# Mutations in a helical minibinder against a bacterial DUF2171 protein

The target was a bacterial DUF2171 domain-containing protein, or possibly one domain of it: MVDTSRIKEHMPVVGSDGGHVGTVDHLDGQRIKLTASDPDAGGHHHFIHIDSIASIEGGQVRLNRTTAQAKDEWATA

The starting design was a 92-residue minibinder: SAMNNIIKIYKRVKGSEEALRIFITIVIIFLQILAVAALPASKGKKILLKILEKQLTKEEDKLDQKMKNDKELRKVINKFQSDAYDIIDALQ

Computed backbone of the complex, before any changes:
């Protein structure tokens, strides 16, 4: 379990491949809410469960799935 | 849609009485949020929506913990929450 206290507003969220997924709005319980204003959000509110976080390094949240996988999970709503 | 995701959540929790009870609570809170979001804008409405949204998150965290071995359920809850926020925006 990563240290969620290190998750800050405005931090970029990247896939395991380094691709851009979104921007942190705030921690919402066991989920990170991503900003709807991020260019890749398409105007939608998105959530990522903290179990999907691989690391928090260099001011970034890195996921344990690729950028394409993360975004594909959104598209099937 | 939020309704499609509600159905998907039901299908995954219906085998556990405790998980089903948490799910029913989530549905009730979601219906309360829809009713309040449809009201005219006011400071009271904003405060009530924040309270209900926090309660929804709390119940979703309970469901995650109860069903912690079901990683697909977490994804469906993520999608439901996304749809719920989008609907709240559309109703205001």
């Amino acid at each position: 379990m990563v240290d969620t206290s290190r998750i800050k507003e405005h931090m970029p969220v990247v896939g395991s491949d380094g691709g851009h997924v979104g921007t942190v709005d705030h921690l919402d319980g066991q989920r990170i809410k991503l900003t709807a204003s991020d260019p890749d959000a398409g105007g939608h509110h998105h959530f990522i469960h903290i179990d999907s976080i691989a690391s928090i390094e260099g001011g970034q949240v890195r996921l344990n799935r690729t950028t394409a996988q993360a975004k594909d999970e959104w598209a099937t709503a | 849609s939020a309704m499609n995701n509600i159905i998907k959540i039901y299908k995954r929790v219906k085998g556990s009485e405790e998980a089903l009870r948490i799910f029913i609570t989530i549905v009730i809170i979601f219906l309360q949020i829809l009713a309040v979001a449809a009201l005219p804008a006011s400071k009271g409405k904003k405060i009530l929506l924040k309270i209900l949204e926090k309660q929804l998150t709390k119940e979703e965290d309970k469901l995650d913990q109860k069903m912690k071995n079901d990683k697909e359920l977490r994804k469906v809850i993520n999608k439901f929450q996304s749809d719920a926020y989008d609907i709240i925006d559309a109703l205001q």

The site ran across the target's strands, including D28, R31, K33, F47 and H49. Around them lay loop residues such as G29, Q30, H44, H45 and W74 to T76, and the helical residues D51 and E73. The binder faced this surface with its third and fourth helices.

All structures and outcomes here were computed rather than measured, and real binding may differ. Mutations always refer to the binder, and each design was made from, and compared with, the best design so far.

## D61K and D83E

Binder D61, in helix 3, rested against target G29 and Q30 and hydrogen-bonded to the Q30 backbone, while D83, in helix 4, had no consistent partner. As I read the prediction, D61K with D83E was a large loss for binding. The binder could no longer be placed reliably. I suspected the charge reversal near target R31, though the pair did not isolate it.

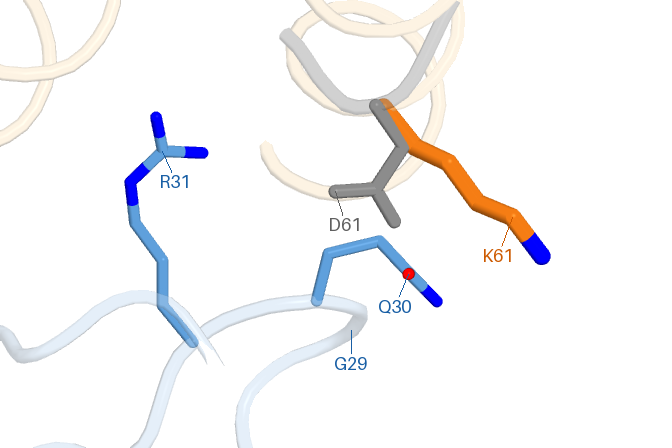
D61K beside target G29, Q30 and R31, with the old side chain gray, the new one orange and target residues blue. These views use one predicted model apiece and draw its polar contacts as dashes; only those that persist from model to model count as bonds in the text.

## D61I

D61I alone replaced the same aspartate, the partner of the target's Q30 backbone. Edited this way, the binder was predicted to bind far less strongly. No dependable pose emerged. Isoleucine's side chain cannot accept a hydrogen bond, so losing the carboxylate may have been enough, without any charge reversal.

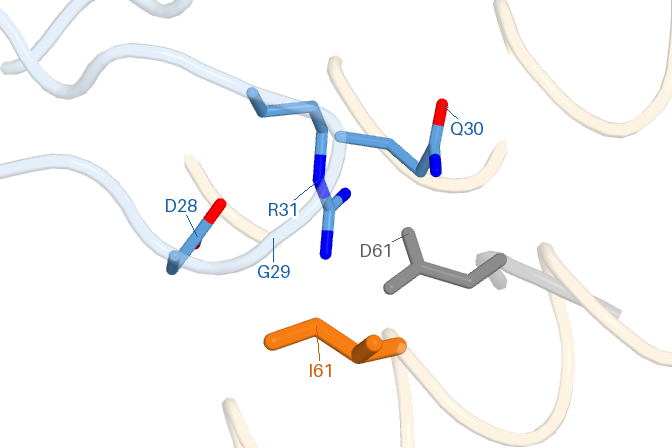
D61I with target D28, G29, Q30 and R31.

## S82Q and D83Y

In helix 4, binder S82 hydrogen-bonded to the backbone of target H45, while its neighbor D83 made no lasting contact. With S82Q and D83Y made, recognition of the target was expected to deteriorate sharply. The complex became too uncertain to read. Glutamine may have been too long for a spot so close to the target backbone, but the tyrosine could also have contributed.

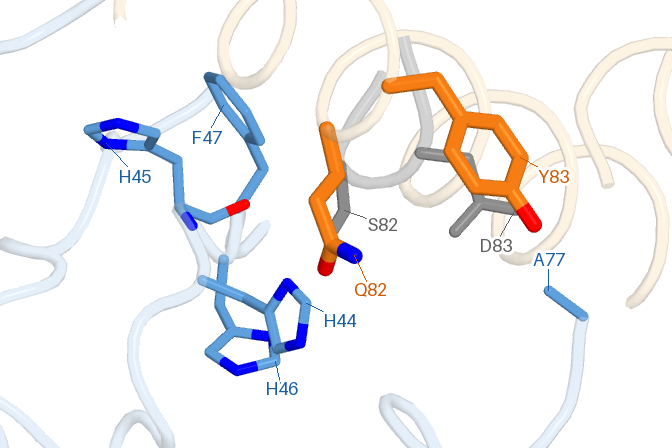
S82Q and D83Y with target H44, H45, H46, F47 and A77.

## R74K and Q81E

Also in helix 4, binder R74 lay against target H49 and formed a salt bridge with target D51, while binder Q81 leaned on target F47. When R74K and Q81E were applied, predicted binding went far down. There was no trustworthy pose. A carboxylate against a phenyl ring could be costly to strip of water, though lysine's shorter reach was another candidate.

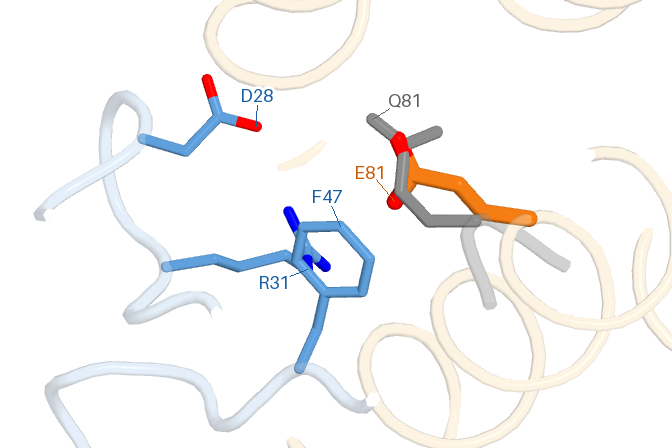
Q81E, laid onto the earlier design's pose, with target D28, R31 and F47.

## D61P and I77Y

D61P replaced the aspartate at the target's G29–Q30 loop, and I77Y replaced a helix 4 residue lying against target R31. The computed verdict on this pair was strongly unfavorable. The binder found no convincing placement. Proline removed the carboxylate and probably strained helix 3, while tyrosine may have crowded the target's arginine.

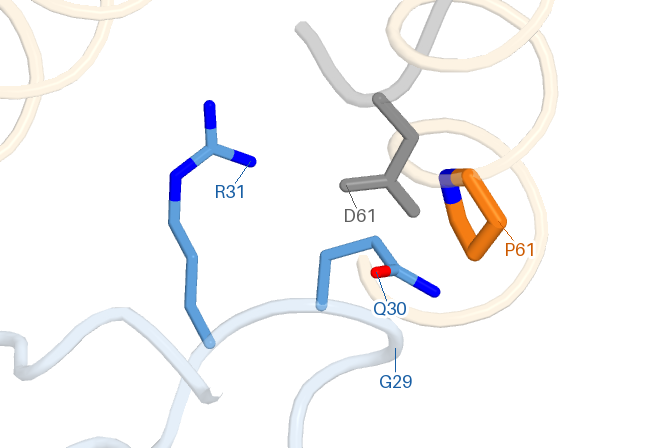
D61P with target G29, Q30 and R31.

## S1I and K79I

Here S1I and K79I were examined. The binder's N-terminal S1 only grazed target A77, whereas K79, in helix 4, lay along target E73 and T76 and hydrogen-bonded to the E73 backbone. Modelled binding was diminished. I1 had no regular partner, and I79 merely brushed target E73, W74 and T76. The lost hydrogen bond seemed the likelier cause, although neither mutation was tested alone.

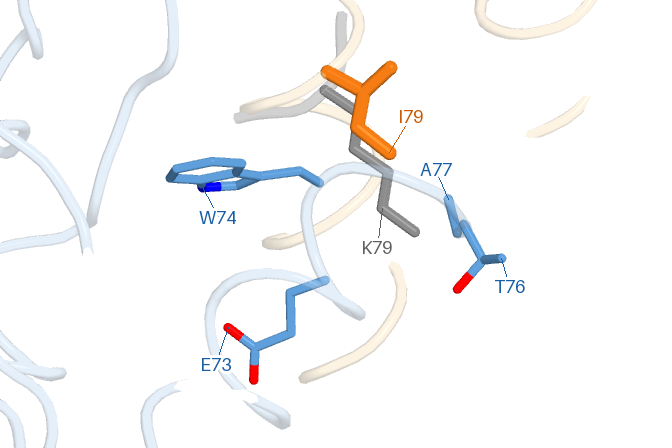
K79I with target E73, W74, T76 and A77.

## K79R

K79R put another basic residue in place of the lysine that reached target E73 and T76. To my eye, the prediction showed a gain for binding, and this became the best design so far. R79 kept the hydrogen bond to the target's E73 backbone, though not the lysine's packing in this model. A guanidinium might reach that carbonyl more comfortably, but the contacts themselves did not explain the gain.

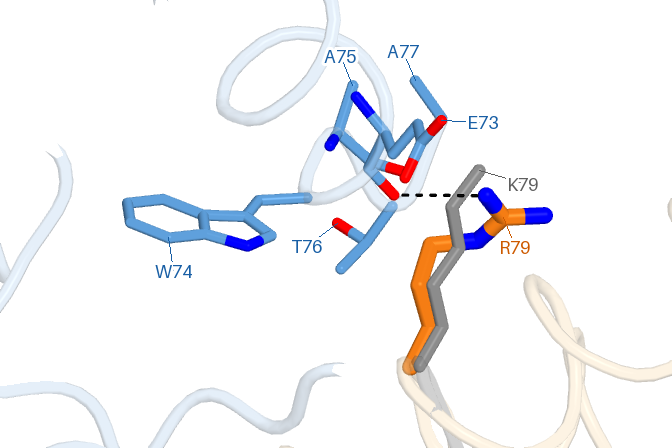
K79R with target E73, W74, A75, T76 and A77.

## T57D and N69D

Binder T57, in helix 3, sat against target D28 and hydrogen-bonded to it, while N69 lay in a loop with no stable contact. Carrying T57D and N69D, the binder was expected to bind much more weakly. D57 stayed against target D28, and D69 remained unengaged. Trading a hydroxyl donor for a repelling negative charge was the probable cause, though it was not isolated.

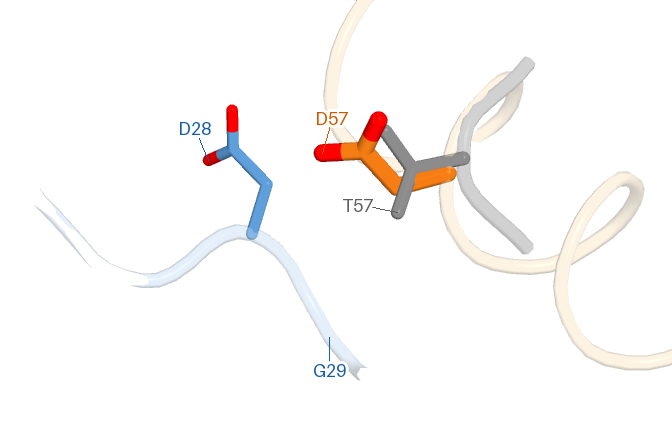
T57D with target D28 and G29.

## D83Q

In the best design so far, binder D83 just skimmed target T76 from helix 4. With D83Q made, recognition was predicted to continue essentially unaltered, and the mutation was not kept. Q83 lightly touched target T76 and A77, which suggested a peripheral position where the charge mattered little.

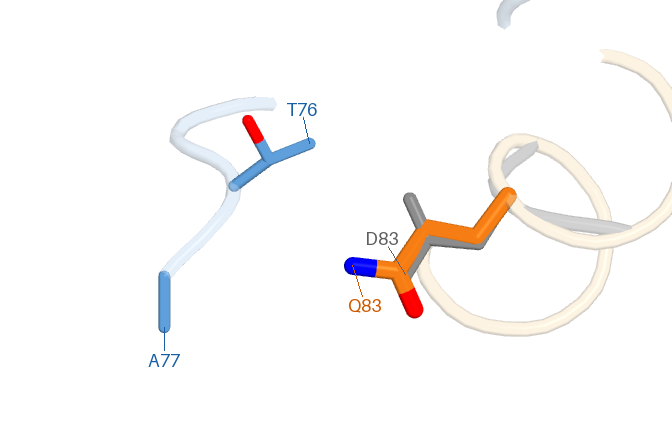
D83Q with target T76 and A77.

## S82N

S82N changed only the serine that hydrogen-bonded to the target's H45 backbone. Once it was applied, computed binding fell steeply. The model could not settle on a pose. Asparagine can also form hydrogen bonds, so I inferred a shortage of room, which would fit the earlier glutamine as well.

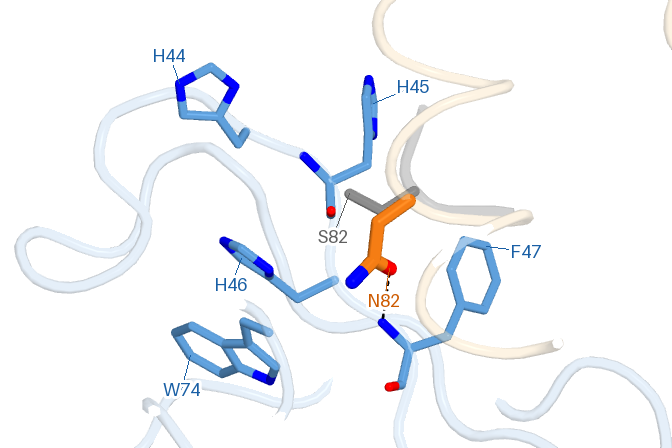
S82N with target H44, H45, H46, F47 and W74.

## K8R

Binder K8, in helix 1, made only glancing contact with target A77. For K8R, the prediction was no appreciable effect, and lysine was retained. R8 touched the same residue just as lightly, apparently too far out on the rim to matter.

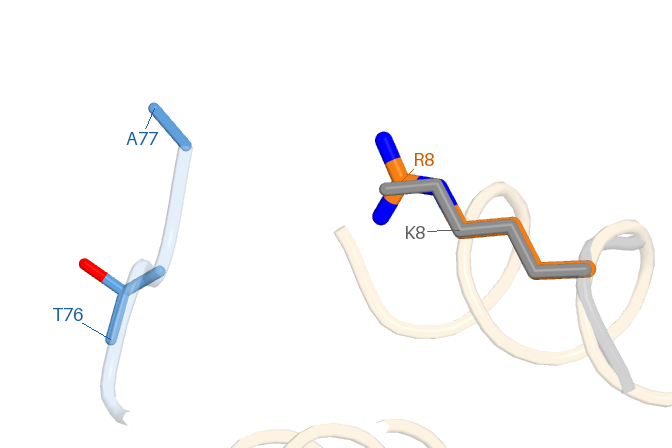
K8R with target T76 and A77.

## E17P and R74V

This design combined E17P and R74V. Binder E17, in helix 2, had no persistent contact. Binder R74 lay on target H49, paired with target D51 and hydrogen-bonded through its own backbone to target R31. Predicted binding was enhanced, and both mutations were carried forward.

V74 kept the packing and the backbone bond but gave up the salt bridge, and P17 gained no partner. The salt bridge therefore looked dispensable here. The contacts did not account for the improvement, and neither mutation could be credited alone.

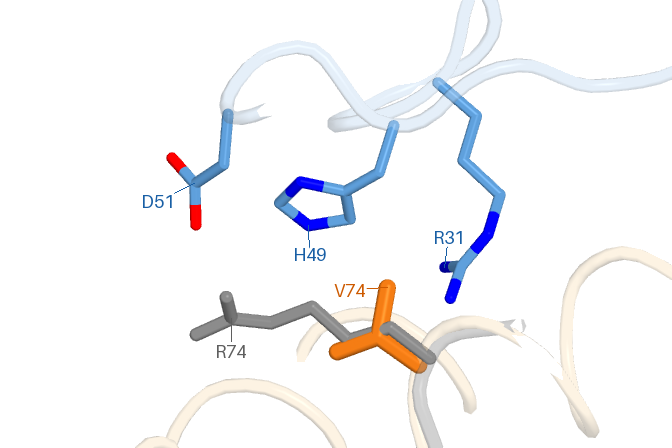
R74V with target R31, H49 and D51.

## T57K and D64Q

Along helix 3, binder T57 hydrogen-bonded to target D28, and binder D64 formed a salt bridge with target R31. As I saw it, T57K with D64Q was a heavy predicted loss for binding. No reliable complex remained. Glutamine removed a charge that complemented the target's arginine, and lysine, although opposite in charge to target D28, may have been too long for threonine's place.

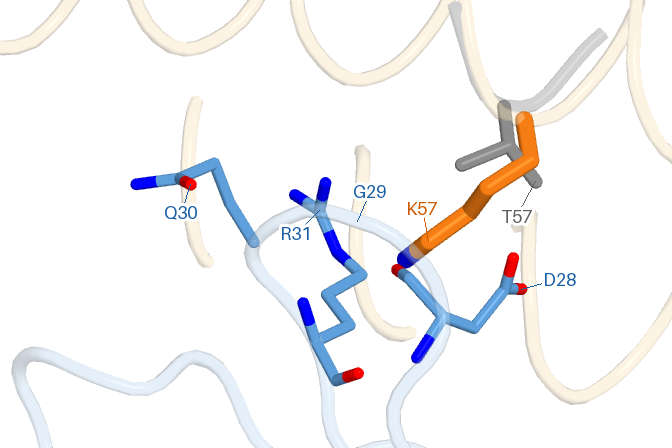
T57K, laid onto the earlier design's pose, with target D28, G29, Q30 and R31.

## D61S and R79T

Binder D61 hydrogen-bonded to the target backbone at Q30, and binder R79 did so at E73 while resting on target T76. With D61S and R79T, the binder was modelled as binding far less strongly. Its position was left unresolved. Both replacements were polar, but they probably lacked the reach or charge needed at these spots.

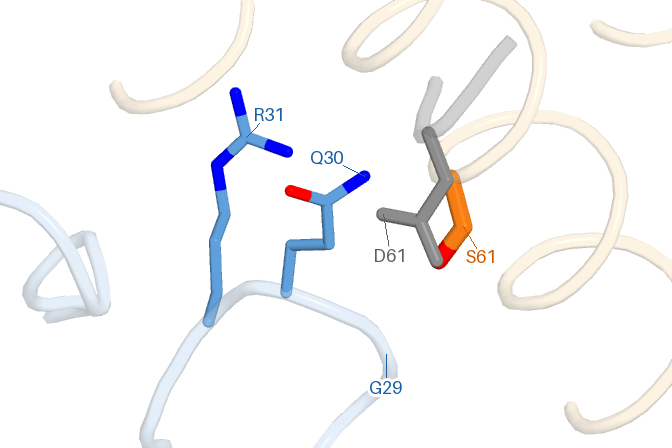
D61S with target G29, Q30 and R31.

## S1A and R79P

Binder S1 now had no regular contact, while R79 engaged the target's E73 backbone and T76. With S1A and R79P in place, recognition was expected to deteriorate greatly. The pose was too doubtful to interpret. Proline was my main suspect, since it cannot donate the hydrogen bond and would tend to disrupt helix 4.

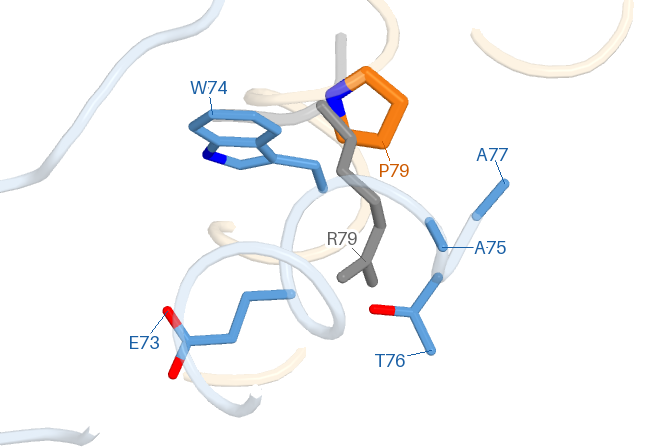
R79P with target E73, W74, A75, T76 and A77.

## V74R and S82G

V74R returned arginine to the position where valine met target H49 and R31, and S82G removed the side chain beside the target's H45 backbone. When both were applied, predicted binding went up, and both were kept.

R74 regained its salt bridge with target D51 but lost the backbone bond to target R31. G82 only brushed target H45 and F47, without serine's hydrogen bond. Elsewhere, binder D61 came away from target G29 and gained a salt bridge with target R31. Glycine may have let the helices seat better, consistent with the poor showing of larger residues there, but its share could not be separated from the arginine's.

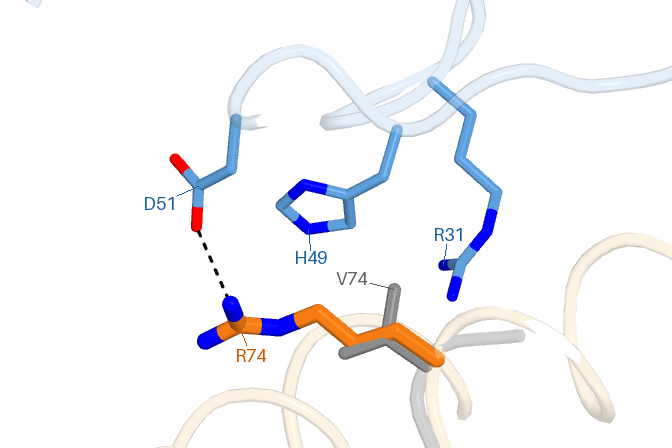
V74R with target R31, H49 and D51.

## The design with E17P, K79R and S82G

That design was the best overall, with predicted binding far better than the start's and a confidently modelled interface. Position 74 had reverted, leaving E17P, K79R and S82G as the net changes.

Its sequence was: SAMNNIIKIYKRVKGSPEALRIFITIVIIFLQILAVAALPASKGKKILLKILEKQLTKEEDKLDQKMKNDKELRKVINRFQGDAYDIIDALQ

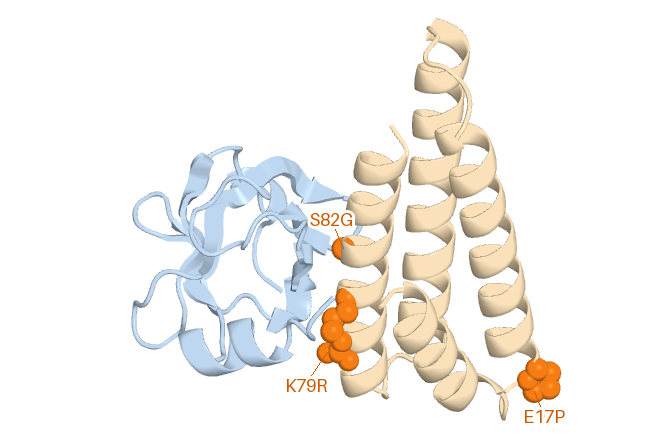
The final complex, with the target pale blue, the binder pale orange and the side chains that differ from the start as orange spheres.

On binder helix 3, the predictions favored polar complementarity: threonine at 57 to hydrogen-bond with target D28, and aspartates at 61 and 64 to pair with target R31. On helix 4, they favored a long hydrogen-bond donor at 79, with arginine ahead of lysine, and a very small residue at 82. Position 74 accepted arginine or valine against target H49.

The rest of helix 4 completed the modelled interface, though these residues were never varied alone. Binder I77 and N78 met target R31, and binder N78, Q81 and Y85 surrounded target F47. Binder K75 paired with target E73, while binder D86 and D89 hydrogen-bonded to the target's H44–H45 loop.

The predictions argued most directly against losing the aspartate at 61 or enlarging residue 82. Paired mutations also cautioned against a charge at 57 or 81, a neutral residue at 64, extra bulk at 77, and a short side chain or proline at 79.